Engineer: The target is the asymmetrical bis(5'-nucleosyl)-tetraphosphatase of a Planctomycetota bacterium: MSDDRAKKNGTLPSVVKAAGAVVFRDRGEGPEYLLLRNARHLTWAPPKGHVEPGESLEEAARRELEEELGPQARLAFLPGFEAETTYQVDEGGGPRTKRVTYFLARLEGGEVRRSEEHDAQVWAGLDTALAVLQHEDLRGILKKAHQFLEAQG

The starting design is a 63-residue minibinder: NELEKFIKLFKKVYKKKVKKYKKGKVSKKRFKKQVKSLILILKLVANGKLTEKEAIQILKEVE

This is the structural model for those sequences.
């Protein structure tokens, strides 16, 4: 991670970091992608959460996926995929950059048991998942993940 | 058929959200978000971007 170019302090824009993964499972018609609906905002996204102090982005993604999908979900993170969305937020203290990094993980077995932070889930093929995602940046990330998977095969 | 199942479930979920709002258990702001979320599902089915079967699956999660 290249954190030495931007540092959080009282004179620099703060960055809110989150990490997660595009999660897929193999099916006969192709990969299905997991989307979760945030119970508070009612928006759909791949699973993600805040990076804690001392964590790498991948460490945060692995921890968040276990927390959000439950310990019964057996995930394999695929090397070589990382995609990011960045946007500004302002909660009254000035602009803050929110950065969400998505890895790519295959569900290899077990069951997804979503946390209470989400009130719904769907497994959907690419076209349906793109239609369910409300934010263009997330649709872009999903397309990149799908292209990456196609290159693997 | 799946369309009839979808319509029946959609109505059930919507009525449940209205009931909670009328009882004061859900704020007006929260209720509007819930309705907006349901309208999105309906639009996706109407535009052929989400099948009735897929929409039923989502509605069961938020029931």

Where do they meet?

Analyst: The binder's second and third helices lie against the target's strand residues R37, L42, W44, A120 and V122, loop residues A39, R40, R114 and Q134, and helical residues T128 and A131. All structures and binding effects here are computed predictions, not measurements. Each round is compared with the baseline, the best design so far.

Engineer: The first round combines L44M and V62N. The binder's L44, in helix 2, rests on the target's A131, and V62, in helix 3, on R37.

Analyst: Predicted binding is much weaker, and the binder has no reliable placement. Polar asparagine may suit the hydrocarbon stretch of R37 poorly, but either substitution could be responsible.

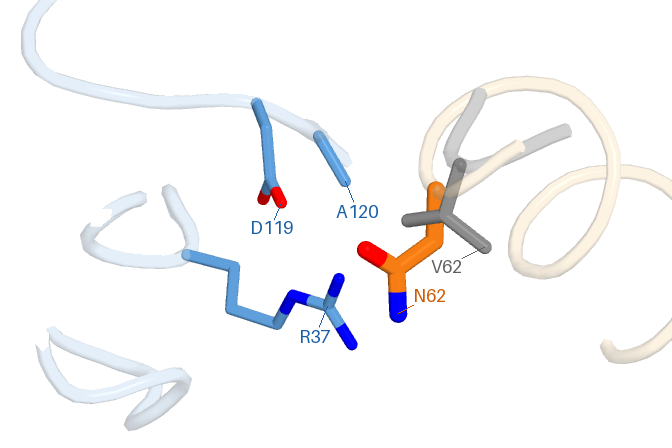
V62N, overlaid on the earlier pose near R37, D119 and A120, with the old side chain gray, the new one orange and target residues blue. In every panel, a dashed line is a polar contact in that particular model; the discussion ignores those that don't recur across predictions.

Engineer: What about I58S? That helix 3 isoleucine lies against the target's W44 and V122.

Analyst: It is predicted to destabilize the complex greatly, leaving the binding position uncertain. Serine is probably too small and polar to cover this hydrophobic patch.

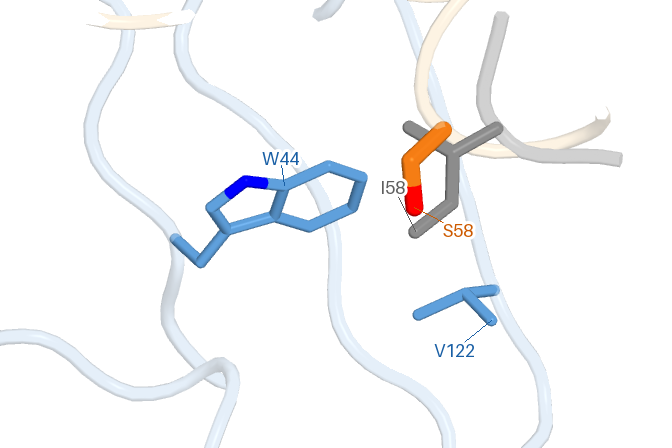
I58S, overlaid on the earlier pose beside target W44 and V122.

Engineer: E61K reverses a charge in helix 3, where glutamate forms a salt bridge with the target's R114 and touches A120.

Analyst: The predicted effect is strongly negative, with no dependable pose. Lysine near R114 would plausibly turn attraction into repulsion.

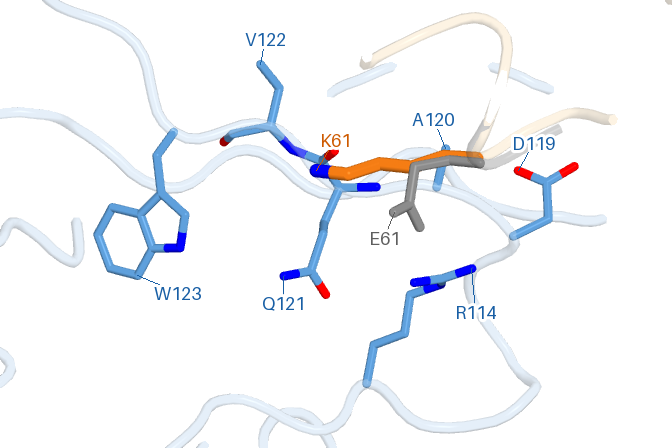
E61K, overlaid on the earlier pose near target R114, A120 and Q121.

Engineer: V62I adds a carbon to the valine that meets the target's R37. How does it fare?

Analyst: It comes out ahead in the prediction and becomes the baseline. Isoleucine keeps the R37 contact and reaches the target's D119, suggesting room for a slightly larger hydrophobic group.

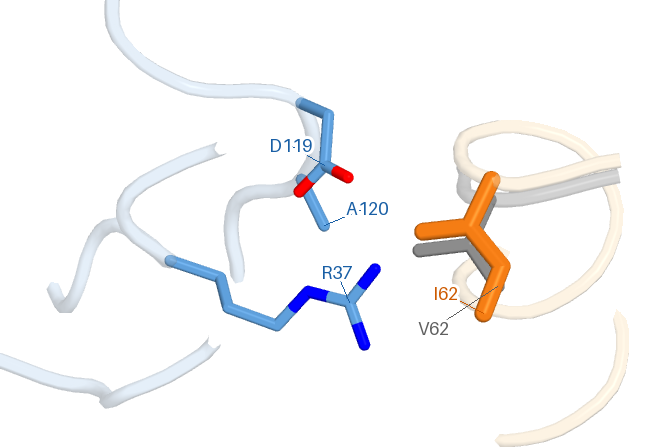
V62I with target R37, D119 and A120.

Engineer: Next are L40F and Q57K. L40, in helix 2, touches the target's Q134, while Q57, in helix 3, has no consistent partner.

Analyst: Predicted binding is stronger, so both carry forward. F40 spans the target's V132 and Q134, while K57 finds no lasting contact. The binder's E54 picks up packing and a hydrogen bond with T128. Meanwhile L44 loses V132, I62 loses D119, and K49 loses a backbone hydrogen bond to T128. The ring's wider coverage may help, though neither substitution is isolated.

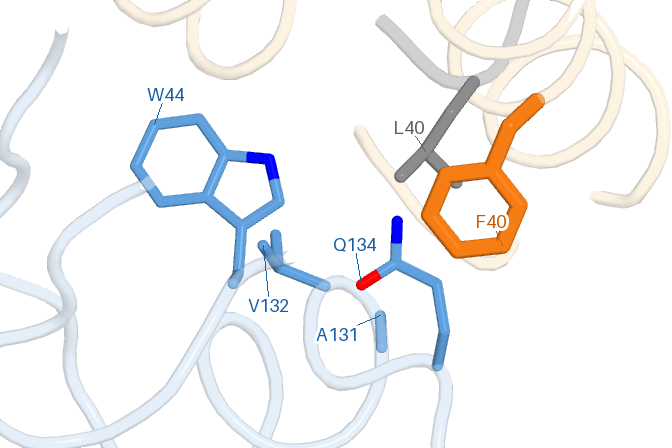
L40F with target W44, A131, V132 and Q134.

Engineer: And R30M? This helix 2 arginine hydrogen-bonds to the backbone of the target's A39 and R40 and leans on L42.

Analyst: The predicted effect is positive, and M30 joins the baseline. It lies against R40 and L42, and the binder's K33 now hydrogen-bonds to the R40 backbone. Nonpolar packing, with one less positive charge beside a target arginine, seems to outweigh the lost bonds.

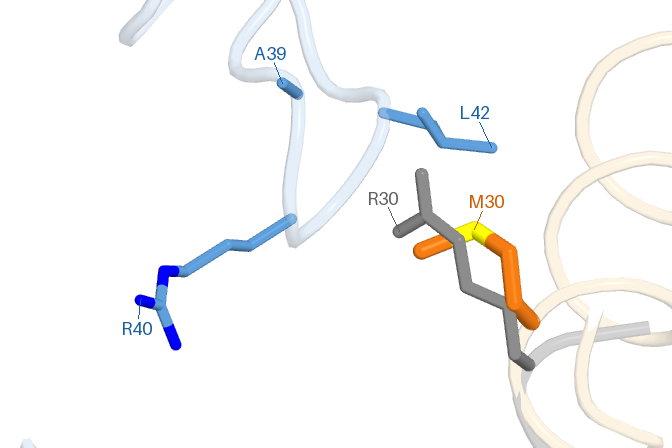
R30M with target A39, R40 and L42.

Engineer: Take K33I, K49L and E54T together. K33, in helix 2, has that R40 bond and touches L42. K49, in a loop, grazes the target's A131, and E54, in helix 3, hydrogen-bonds to T128 and sits against it.

Analyst: They come out far behind in the prediction. I33 keeps only L42, T54 leaves T128 and just brushes V122, and the binder's E61 loses its packing against Q121. L49 gains A131 packing and a backbone hydrogen bond to T128. The lost polar contacts may matter, but this round cannot apportion the damage.

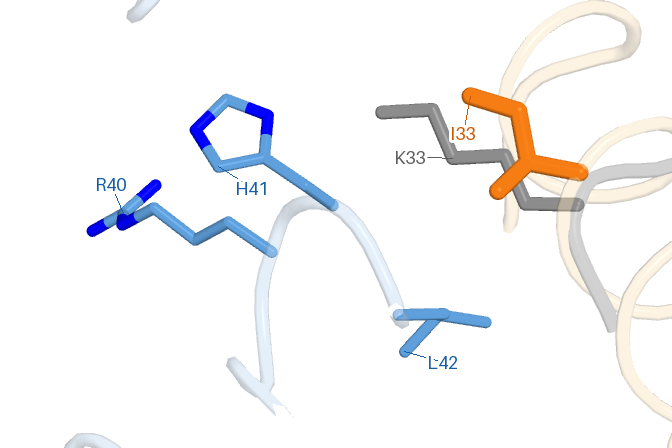
K33I with target R40, H41 and L42.

Engineer: What does K49L do alone, given the lysine's faint contact with A131?

Analyst: Predicted binding is again much weaker, so this substitution could suffice to explain the previous loss. Leucine also only grazes A131, while the binder's E61 loses its packing and backbone hydrogen bond with Q121. The local contacts don't explain so large an effect.

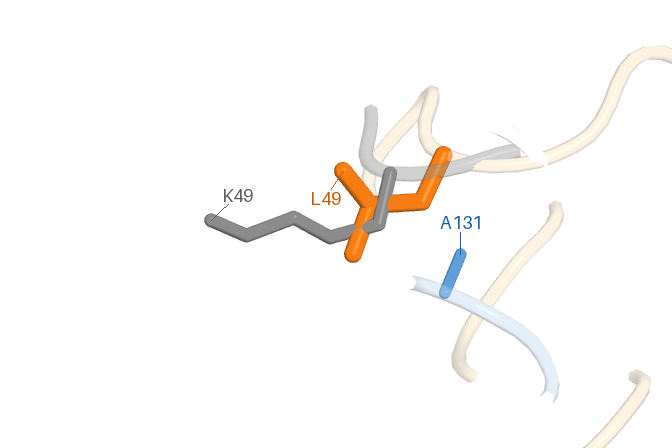
K49L beside target A131.

Engineer: K33E puts an acid in place of the lysine that meets the target's R40 backbone and L42.

Analyst: The prediction is essentially unchanged, and the baseline keeps lysine. Glutamate retains the L42 contact without the hydrogen bond, which suggests that bond is dispensable.

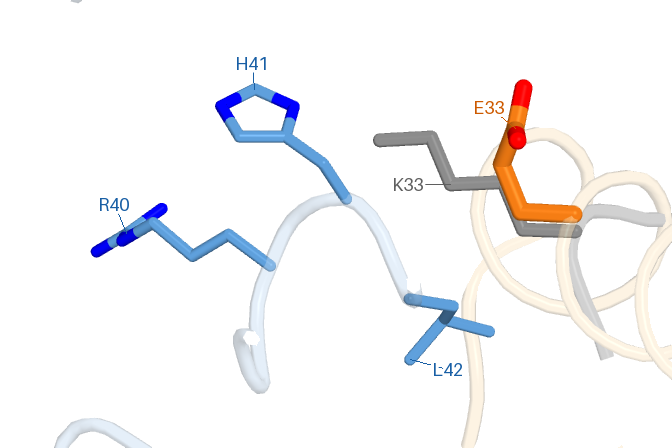
K33E with target R40, H41 and L42.

Engineer: How about F40M, E54Y and I58D? F40 covers the target's V132 and Q134, E54 bonds to T128, and I58 now lightly touches W44, V122 and V132.

Analyst: The set is predicted to destabilize the complex severely, and no clear arrangement emerges. A charge against the hydrophobic patch is a likely cost, consistent with I58S, although the other substitutions may contribute.

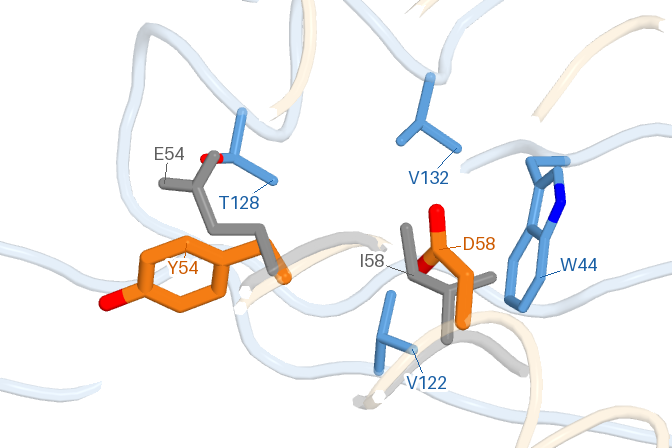
E54Y and I58D, overlaid on the earlier pose near target W44, V122, T128 and V132.

Engineer: Now M30Q, S37E and E54D. M30 rests on the target's R40 and L42, S37 in helix 2 hydrogen-bonds to the target's R37, and E54 holds T128.

Analyst: The predicted effect is negative. Q30 trades its packing for a hydrogen bond to the A39 backbone. E37 lies against R37 and forms a salt bridge, and D54 keeps the T128 contacts. The binder's L50 and K57 gain contact with T128 and V122, respectively. Losing methionine's packing may outweigh these additions, though that isn't isolated.

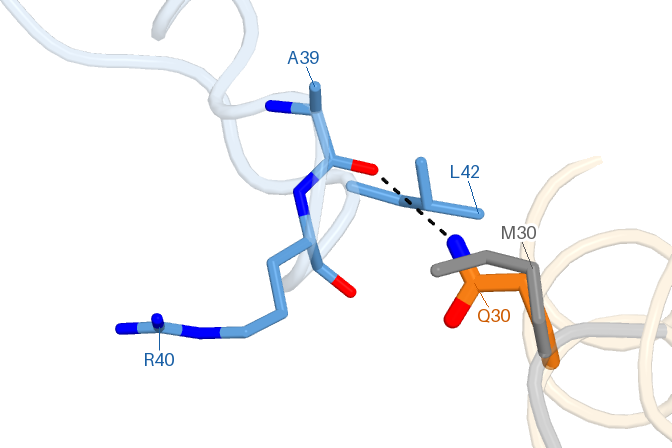
M30Q with target A39, R40 and L42.

Engineer: What about E61K with I62L? In this baseline, E61 touches the target's Q121 and hydrogen-bonds to its backbone, and I62 meets R37.

Analyst: The pair falls far behind in the prediction, without a trustworthy pose. E61K was already damaging alone, so this says little about leucine.

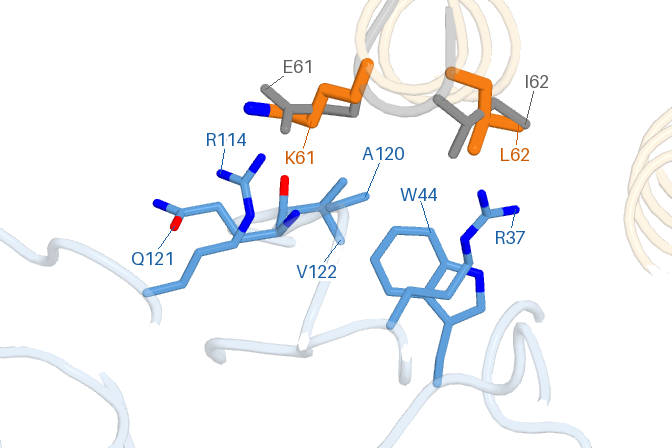
E61K and I62L, overlaid on the earlier pose near target R37, W44, R114 and Q121.

Engineer: F40Y adds a hydroxyl to the ring lying on the target's V132 and Q134.

Analyst: Predicted binding is about level, and F40 stays. Tyrosine keeps both contacts and hydrogen-bonds to the backbone of A131 and L133. Those bonds may merely repay the cost of taking the hydroxyl out of water.

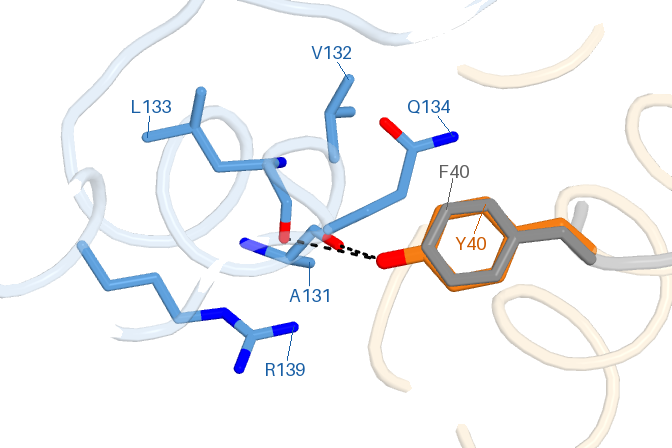
F40Y with target A131, V132, L133, Q134 and R139.

Engineer: And L50N? That loop leucine only skims the target's T128.

Analyst: The predicted effect is large and negative. Asparagine has no stable target contact, and the binder's E54 loses its hydrogen bond to T128. A hydrophobic residue here may hold the loop and neighboring helix in position.

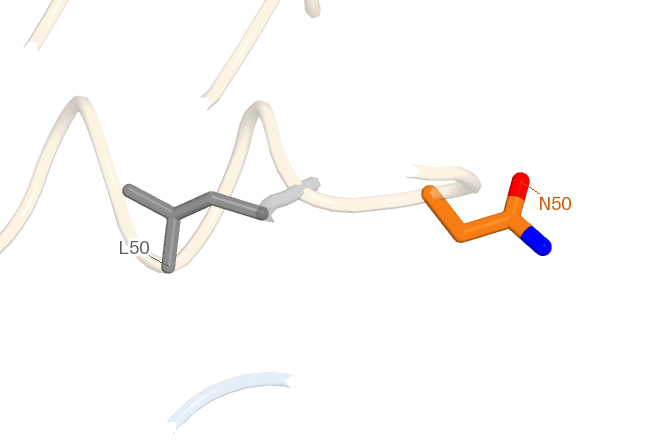
L50N, with the old binder overlaid on the new pose and no target residue close enough to draw.

Engineer: Consider L9R, L50I and K57R. L9, in helix 1, has no regular target contact, L50 skims T128, and K57 now hydrogen-bonds to the target's W123 backbone.

Analyst: Together they are predicted to stabilize the complex, and all enter the baseline. I50 settles against T128, R57 keeps the W123 bond, and R9 has no steady partner. The binder's I62 also gains the target's W44. Closer hydrophobic packing is a plausible reason, but no single substitution can take credit.

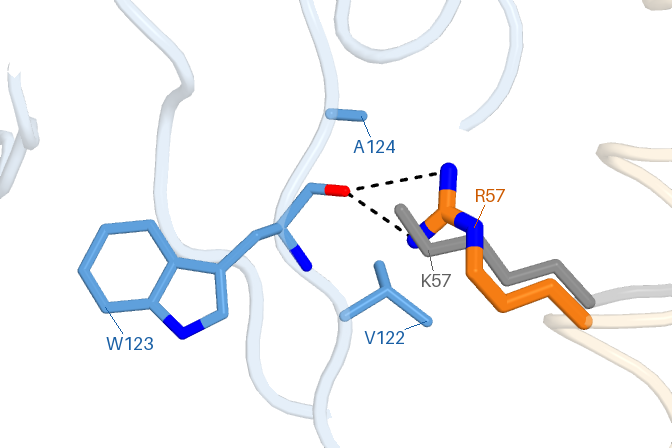
K57R with target V122, W123 and A124.

Engineer: Next come K49F, E54H and I62R. K49 grazes the target's A131, E54 bonds to T128, and I62 lies against R37 and W44.

Analyst: Predicted binding is far weaker, with the placement unresolved. R62 would bring positive charge beside R37, and hydrophobic replacement of K49 has fared badly before. Any of the substitutions could contribute.

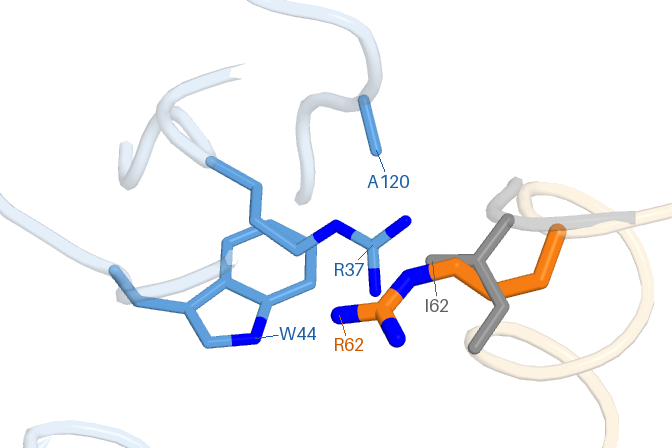
I62R, overlaid on the earlier pose near target R37, W44 and A120.

Engineer: What of S37W, L44E and I58M? The binder's S37 bonds to R37 and touches L42, L44 rests on A131 and V132, and I58 brushes W44, V122 and V132.

Analyst: They come out far behind in the prediction, and no convincing pose forms. Tryptophan may crowd the space that serine fits, and glutamate would face nonpolar residues. Their effects can't be separated from methionine's.

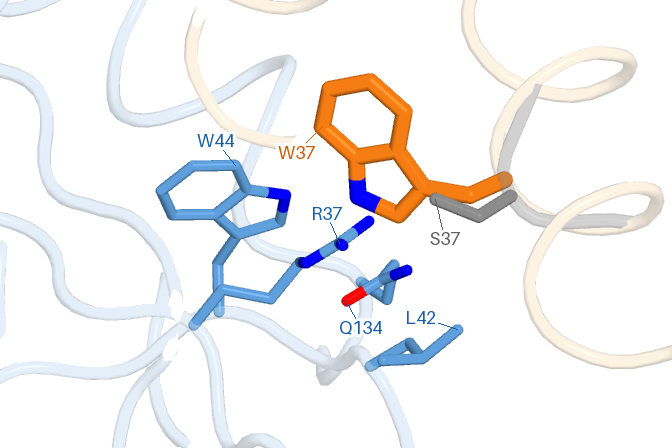
S37W, overlaid on the earlier pose near target R37, L42, W44 and Q134.

Engineer: Then M30Q, K33I and E61D? M30 covers the target's R40 and L42, K33 touches L42 and bonds to the R40 backbone, and E61 engages Q121.

Analyst: The predicted effect is strongly negative. Q30 hydrogen-bonds to the R40 backbone, I33 keeps only L42, and D61 shifts to A120 and a salt bridge with R114. The binder's K49 gains packing with A131 and I62 with D119, but I50 and E54 both lose T128. The binder may be shifting away from that helix, though no one substitution can be blamed.

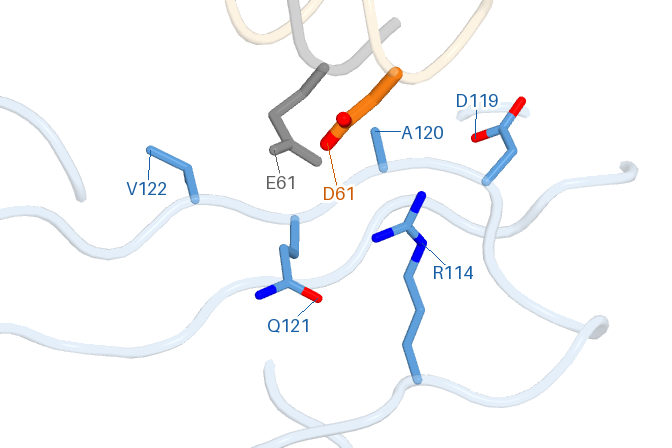
E61D with target R114, D119, A120, Q121 and V122.

Engineer: Which design is best overall?

Analyst: The one carrying L9R, R30M, L40F, L50I, Q57R and V62I. It comes out far ahead of the start in the prediction, with a confidently modelled interface: NELEKFIKRFKKVYKKKVKKYKKGKVSKKMFKKQVKSLIFILKLVANGKITEKEAIRILKEIE

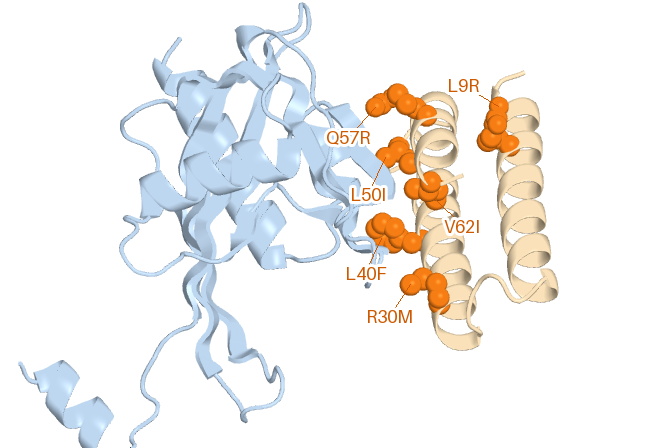
The final complex, with the target pale blue, the binder pale orange and side chains that differ from the start as orange spheres.

Engineer: So what does this target want from a binder?

Analyst: The predictions favor hydrophobic coverage: methionine at binder position 30 against the target's R40 and L42, phenylalanine or tyrosine at 40 against V132 and Q134, and isoleucine at 62 against R37 and W44. They also favor isoleucine or leucine at 50 near T128, and keeping I58 near W44 and V122. L44 covers A131 and V132, though it is never varied alone.

Among polar residues, they favor keeping E61 by Q121, and K49 despite its faint contact. The best design also has hydrogen bonds from S37 to R37, E54 to T128 and R57 to the W123 backbone, whose separate worth is unresolved. Position 33 accepts lysine or glutamate.

The predictions argue against small polar residues at 50 or 58, lysine at 61 and leucine at 49. They also caution against trading packing for extra hydrogen bonds or salt bridges, which here do not reliably bring stronger predicted binding.